# A nanobody against an oily patch with an acidic rim

How do you cover a hydrophobic surface when charged groups lie all around it? Nonpolar side chains benefit from being buried, while carboxylates give up their water reluctantly unless they are offered another partner. That is the problem posed by our target, a response regulator transcription factor from Bacteroidota, of which we may be seeing just one domain.

Here is the target: MTKKLLICDDDINIIEMLEIVLDDTPIEIITETDSKKVFDLIKERTPNLVLLDLWMPVVSGDQVLRQIRESEQIGDLPVLIMSAAQDGKEVAMRSGADGYIAKPFDIDELIAKVEELIGMN

And here is the starting nanobody: EVQVVESGGGLVQPGGSLRLSCAASGFTSDYYMLFVGWYRQAPGNQHERVAIILRSGTTNYPDSVKGRFTISRDNAKNTGYLQMNSLKSEDTAVYYCATAWVSSSGEYLLYWGQGTQVTVSS

The two are predicted to dock like this:
Amino acid sequence: MTKKLLICDDDINIIEMLEIVLDDTPIEIITETDSKKVFDLIKERTPNLVLLDLWMPVVSGDQVLRQIRESEQIGDLPVLIMSAAQDGKEVAMRSGADGYIAKPFDIDELIAKVEELIGMN
Amino acid sequence: EVQVVESGGGLVQPGGSLRLSCAASGFTSDYYMLFVGWYRQAPGNQHERVAIILRSGTTNYPDSVKGRFTISRDNAKNTGYLQMNSLKSEDTAVYYCATAWVSSSGEYLLYWGQGTQVTVSS
């Protein structure tokens, strides 16, 4: 079965560069720039991992993560948080993230964490 | 103004070699180059990535060019290179570079060059 990664970040440059670097993997990439749509998109597309930017307009990544964790159906879905915020790791872990990557990130580290959390060995 | 410019394309016989360059300019000193990627597109085809080199030096190539193409980068000059050896007619395409950048504050930028034609013909 093809693994699916949902990436939500309002920065189109980050979206495109992640698509570029993950092209070496067999992972199907689903992208979204609007954090308000992420919860419904998870239910529609059933991703195996969600990569969330923490600071997004309107609904922040930690708010999206809390919505996921409060759901009976998808509460255990793996979530990897990316953030440039000084307290981003603390916020991510407190909100129930399965992993955290600081911006600016090492691309090799990002790929490795994605492969780990999405269940590729 | 930021510019990414490819050079080094041309006409070459099968079995020949070319070296492509991808020069980036116009970035302030707080940006650094995350990766350089080379893509190609022949008429009627989708873009195909032929090489990528990360800031760490990690490289990746598809099987179609592995062993024949070598990507490298010179961070002091903000330039990427693609050495193409043992060229085949199937390598004929417009070659594009992509450069990805990040600032110390976490701002990300991605720029594509305009393309350089490579033609392998006897």
């Amino acid at each position: 079965m093809t693994k699916k990664l949902l990436i939500c970040d309002d920065d189109i440059n980050i979206i495109e560069m992640l698509e570029i670097v993950l092209d070496d993997t067999p992972i199907e990439i689903i992208t979204e720039t609007d954090s308000k749509k992420v919860f419904d998109l998870i239910k529609e597309r059933t991703p195996n991992l969600v990569l969330l930017d923490l600071w997004m307009p309107v609904v922040s990544g930690d708010q999206v993560l809390r919505q996921i964790r409060e759901s009976e159906q998808i509460g255990d879905l793996p979530v990897l948080i990316m953030s440039a915020a000084q307290d981003g790791k603390e916020v991510a872990m407190r909100s129930g993230a399965d992993g955290y990557i600081a911006k600016p990130f090492d691309i090799d580290e990002l790929i490795a964490k994605v492969e780990e959390l999405i269940g590729m060995n | 103004e930021v510019q990414v410019v490819e050079s080094g394309g041309g006409l070459v016989q099968p079995g020949g070699s070319l070296r492509l360059s991808c020069a980036a300019s116009g970035f302030t000193s707080d940006y650094y180059m995350l990766f350089v990627g080379w893509y190609r597109q022949a008429p009627g085809n989708q873009h195909e990535r032929v090489a990528i080199i990360l800031r760490s030096g990690t490289t990746n190539y598809p099987d179609s060019v592995k062993g024949r193409f070598t990507i490298s980068r010179d961070n002091a000059k903000n330039t990427g290179y693609l050495q193409m050896n043992s060229l085949k007619s199937e390598d004929t395409a417009v070659y594009y570079c992509a450069t990805a950048w990040v600032s110390s504050s976490g701002e990300y930028l991605l720029y594509w060059g305009q393309g350089t034609q490579v033609t392998v013909s006897s």

We number each chain sequentially, without an antibody numbering scheme. Every structure and outcome here is computed, and none has been confirmed by experiment. Each design makes one substitution in the template, meaning the best nanobody so far.

## The hydrophobic patch and its borders

We begin with L34F in CDR1, where the binder's leucine rests against target I107. The design ranks far lower, and no reliable binding pose emerges. An aromatic ring may be too bulky for this spot, and the leucine stays.

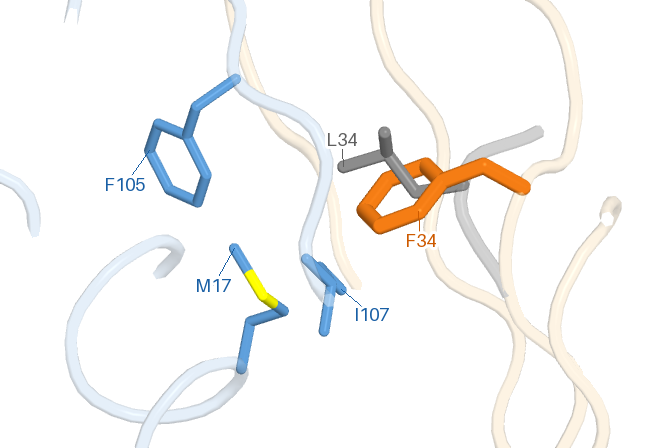
L34F beside target M17, F105 and I107, with the old side chain gray, the new one orange and target residues blue. The close-ups each come from a single predicted structure, whose polar contacts are dashed; only those that persist from model to model count as bonds in the text.

Over in CDR3, L110H replaces a leucine that lies against target E16 and I20. The predicted loss is large. The complex cannot be modelled with confidence, but we might infer that a polar imidazole is a poor cover for that isoleucine. We keep leucine here too.

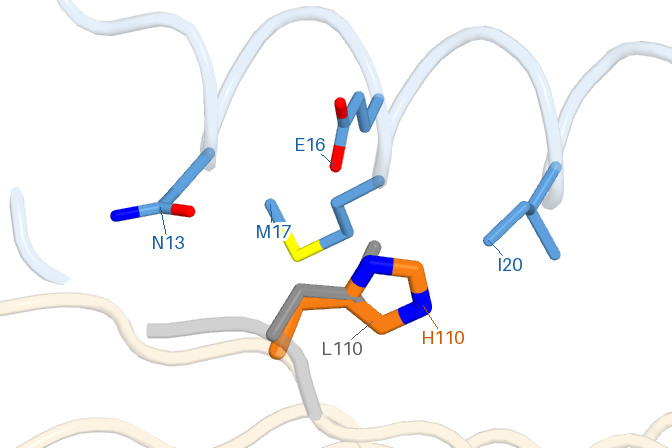
L110H with target N13, E16, M17 and I20.

Binder G106, in the same loop, has no consistent contact with the target. What does G106A do? It outperforms the template in silico. The alanine now leans on target K103, so the benefit may come from extra packing, or from a loop less flexible than it is with glycine. G106A joins the template.

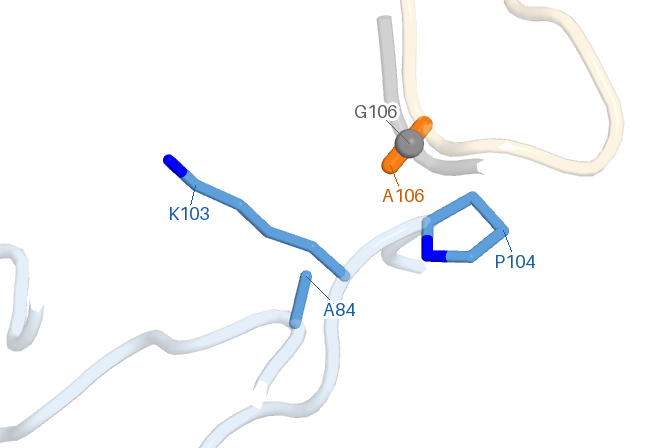
G106A near target A84, K103 and P104.

S56H takes us to CDR2, where the serine hydrogen-bonds to target D108. This substitution is expected to reduce affinity sharply. Histidine only grazes target D106 and D108, and binder N60 loses a hydrogen bond to target D24. The larger ring probably cannot reproduce the short hydroxyl's geometry, and serine remains.

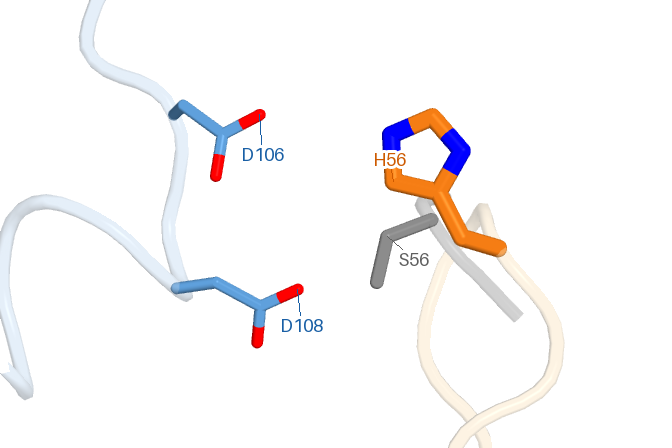
S56H with target D106 and D108.

## CDR3 and CDR1 around target M17

Now consider Y108Q. The binder's tyrosine lies against target I14, M17 and F105 and hydrogen-bonds to the F105 backbone, while its own backbone bonds to target N13. The design ranks lower and is set aside. Glutamine keeps those packing partners and the F105 bond, and adds target P104. However, the N13 bond disappears, as does the contact between binder A106 and target K103. A slim, flexible side chain may brace the loop less well than the ring.

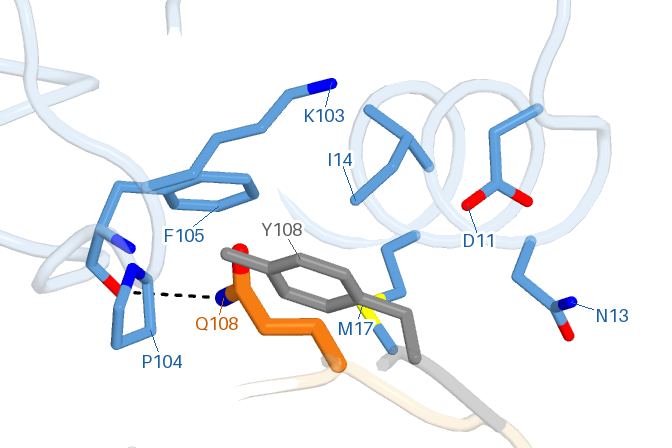
Y108Q among target N13, I14, M17, K103, P104 and F105.

F35T changes a CDR1 phenylalanine that spans target M17, I20, V21 and I107. It underperforms badly in silico, leaving the nanobody without a convincing placement. Threonine is presumably too short and polar for such oily surroundings, and the template is unchanged.

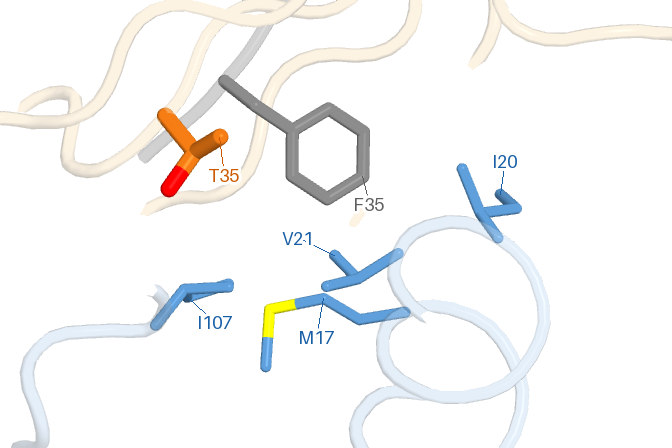
F35T facing target M17, I20, V21 and I107.

With L109K, we put a positive charge where the binder's leucine just brushes target N13 and M17. The ranking hardly moves. Lysine keeps only the faint contact with N13 and finds no acidic partner, which may be why the charge earns nothing. We do not adopt it.

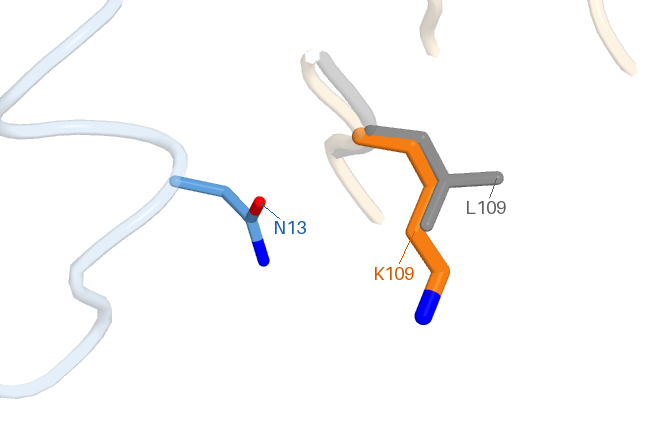
L109K beside target N13.

L34I revisits the binder leucine that rests on target I107, this time moving the side chain's branch point. The prediction is essentially a tie, so leucine stays. Isoleucine still meets I107, although binder F35 no longer packs against that residue. Taken with L34F, this suggests room for a medium aliphatic group but not for a ring.

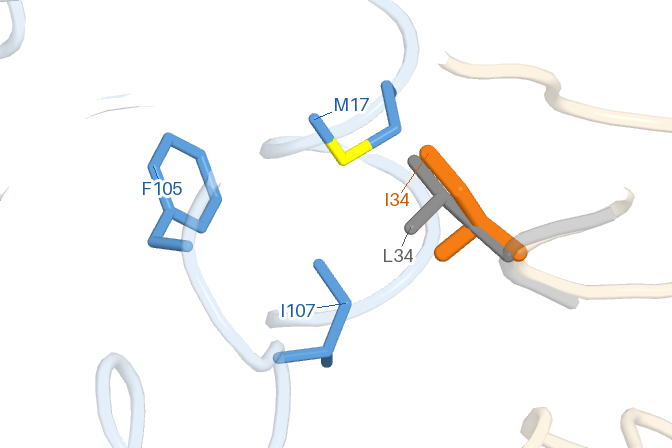
L34I with target M17, F105 and I107.

Y108I offers a purely aliphatic replacement for the tyrosine that covers target I14, M17 and F105. We see a large predicted loss and discard the design. There is no trustworthy pose to inspect, but isoleucine lacks the tyrosine's reach and its hydroxyl, so hydrophobicity alone seems insufficient here.

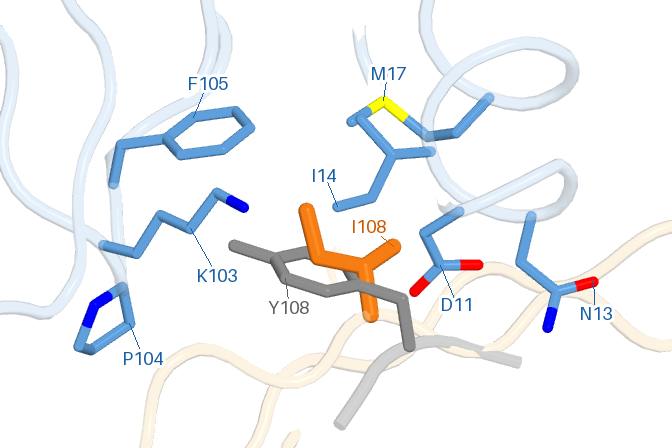
Y108I among target N13, I14, M17, P104 and F105.

F35L likewise exchanges a ring for an aliphatic chain, at the binder position facing target M17, I20, V21 and I107. This design ranks higher. Leucine touches those same residues only lightly, while binder I52 gains contact with target I20. Perhaps a smaller side chain that is still nonpolar lets its neighbours settle closer. The template now carries F35L/G106A.

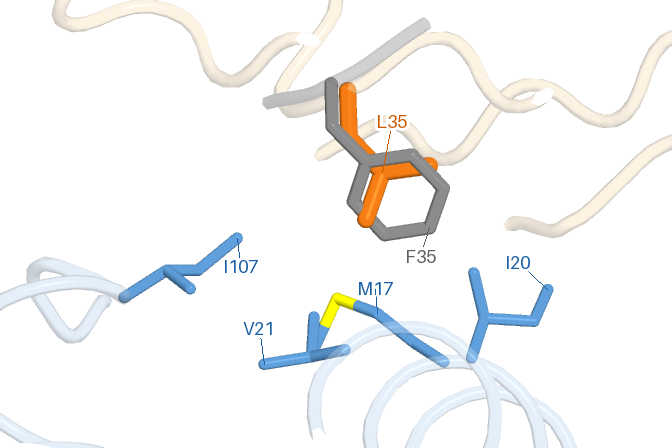
F35L facing target M17, I20, V21 and I107.

## The CDR loops, from the patch to the rim

L109Q places a neutral amide where the binder's leucine now only skims target N13. The design falls far below the template and is dropped. Glutamine skims N13 too; elsewhere, binder L35 gains packing against target I20, and binder R49 loses packing against target D24. These shifts do not readily explain so large a loss, especially as lysine is tolerated here, albeit in an earlier template.

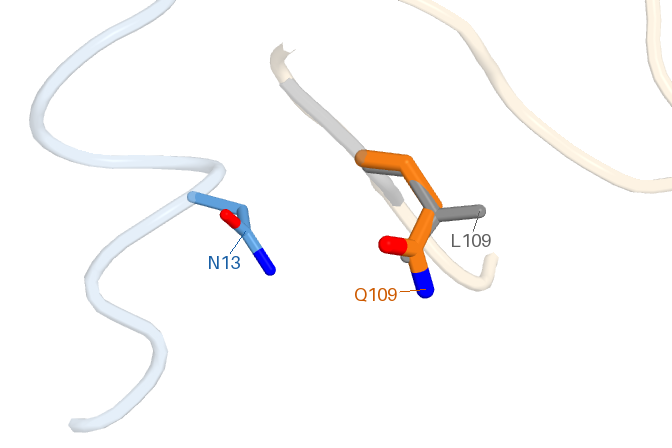
L109Q beside target N13.

T28S removes a methyl group from a CDR1 threonine that has no lasting contact with the target. Predicted affinity is about the same. Serine makes no stable contact either, as we might expect outside the interface, and the template keeps threonine.

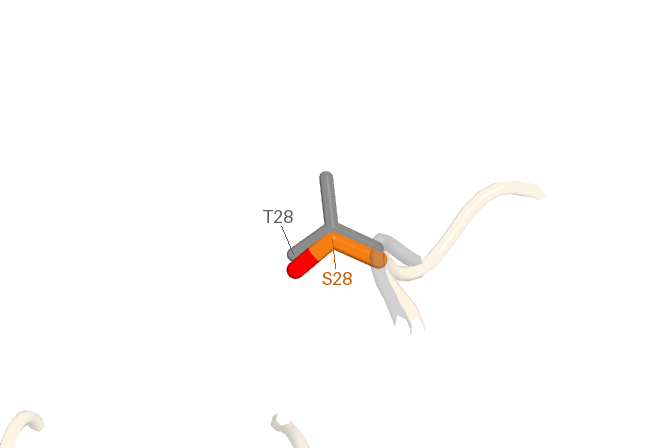
T28S, with no target residue near enough to be drawn.

L35N swaps the binder leucine lightly touching target M17, I20, V21 and I107 for an amide of similar size. The result is a steep predicted loss, with no dependable pose, so leucine is retained. As with threonine at this position, the likely cost is burying a polar group among side chains that offer it no good hydrogen bonds.

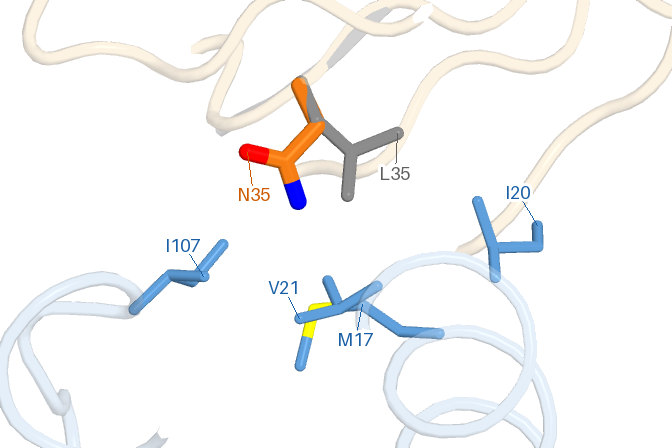
L35N laid onto the earlier design's pose, with target M17, I20, V21 and I107.

Y108W enlarges the binder's ring over target I14, M17 and F105, where tyrosine also bonds to the F105 backbone. It underperforms by a wide margin in silico, and its placement is uncertain. Indole may be too broad, or its hydrogen-bond donor may point the wrong way. Tyrosine stays in the template.

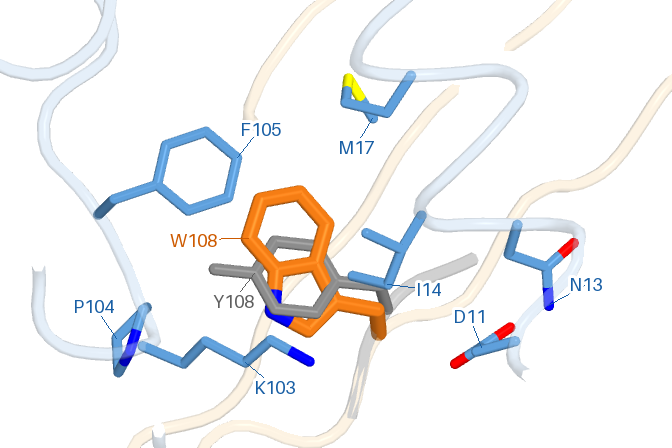
Y108W among target N13, I14, M17, P104 and F105.

In CDR2, N60R replaces an asparagine that touches and hydrogen-bonds to target D24. The substitution is expected to enhance affinity. Arginine lies against D24, forms a salt bridge with it and reaches the backbone of target V21 with a hydrogen bond. Binder Y39, in the framework, also gains a hydrogen bond to target D23. A long, positive side chain plausibly suits this acidic edge, and we carry it forward.

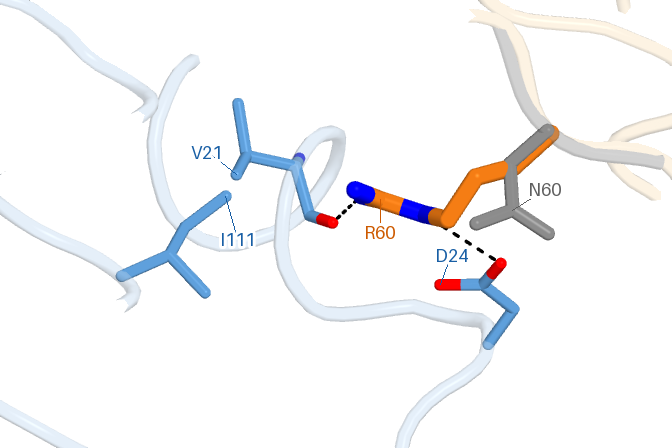
N60R with target V21, D24 and I111.

## The whole interface

The best design overall is F35L/N60R/G106A, which ranks far higher than the starting nanobody and has a confidently predicted interface.

Its sequence is: EVQVVESGGGLVQPGGSLRLSCAASGFTSDYYMLLVGWYRQAPGNQHERVAIILRSGTTRYPDSVKGRFTISRDNAKNTGYLQMNSLKSEDTAVYYCATAWVSSSAEYLLYWGQGTQVTVSS

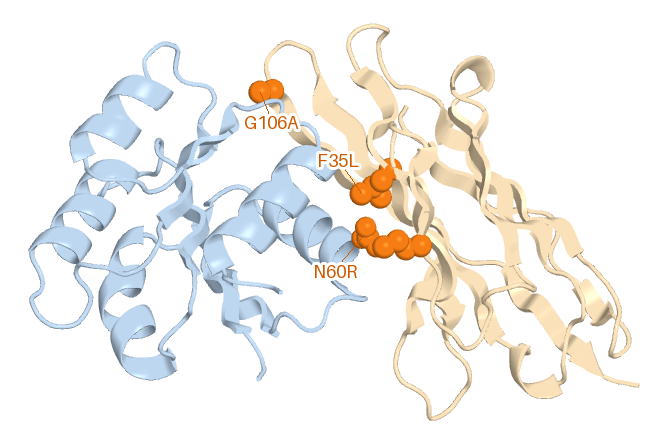
The final complex, with the target pale blue, the binder pale orange and the side chains of F35L/N60R/G106A as orange spheres.

So what does this target want? Over its hydrophobic patch, the predictions favor medium aliphatic side chains on the binder: leucine or isoleucine at 34, and leucine at 35 and 110. At binder position 108 they prefer tyrosine, which combines broad packing with a hydrogen bond to the target's backbone, over glutamine, isoleucine or tryptophan. Nearby, alanine at binder position 106 does better than glycine against target K103.

Around the acidic rim, they favor well-placed hydrogen-bond donors and positive charges. Binder R49 and R60 pair with target D24, and the small binder S56 meets target D108. In the model, binder Y39, T58 and W112 add bonds to target D23, D108 and E16 respectively, though no substitution tests them.

The predictions argue against polar residues at binder positions 35 and 110, larger rings in place of binder L34, S56 or Y108, and, for unclear reasons, glutamine at binder position 109. The favored surface has nonpolar side chains sized to fit the patch, with polar and positive groups where they can reach the rim.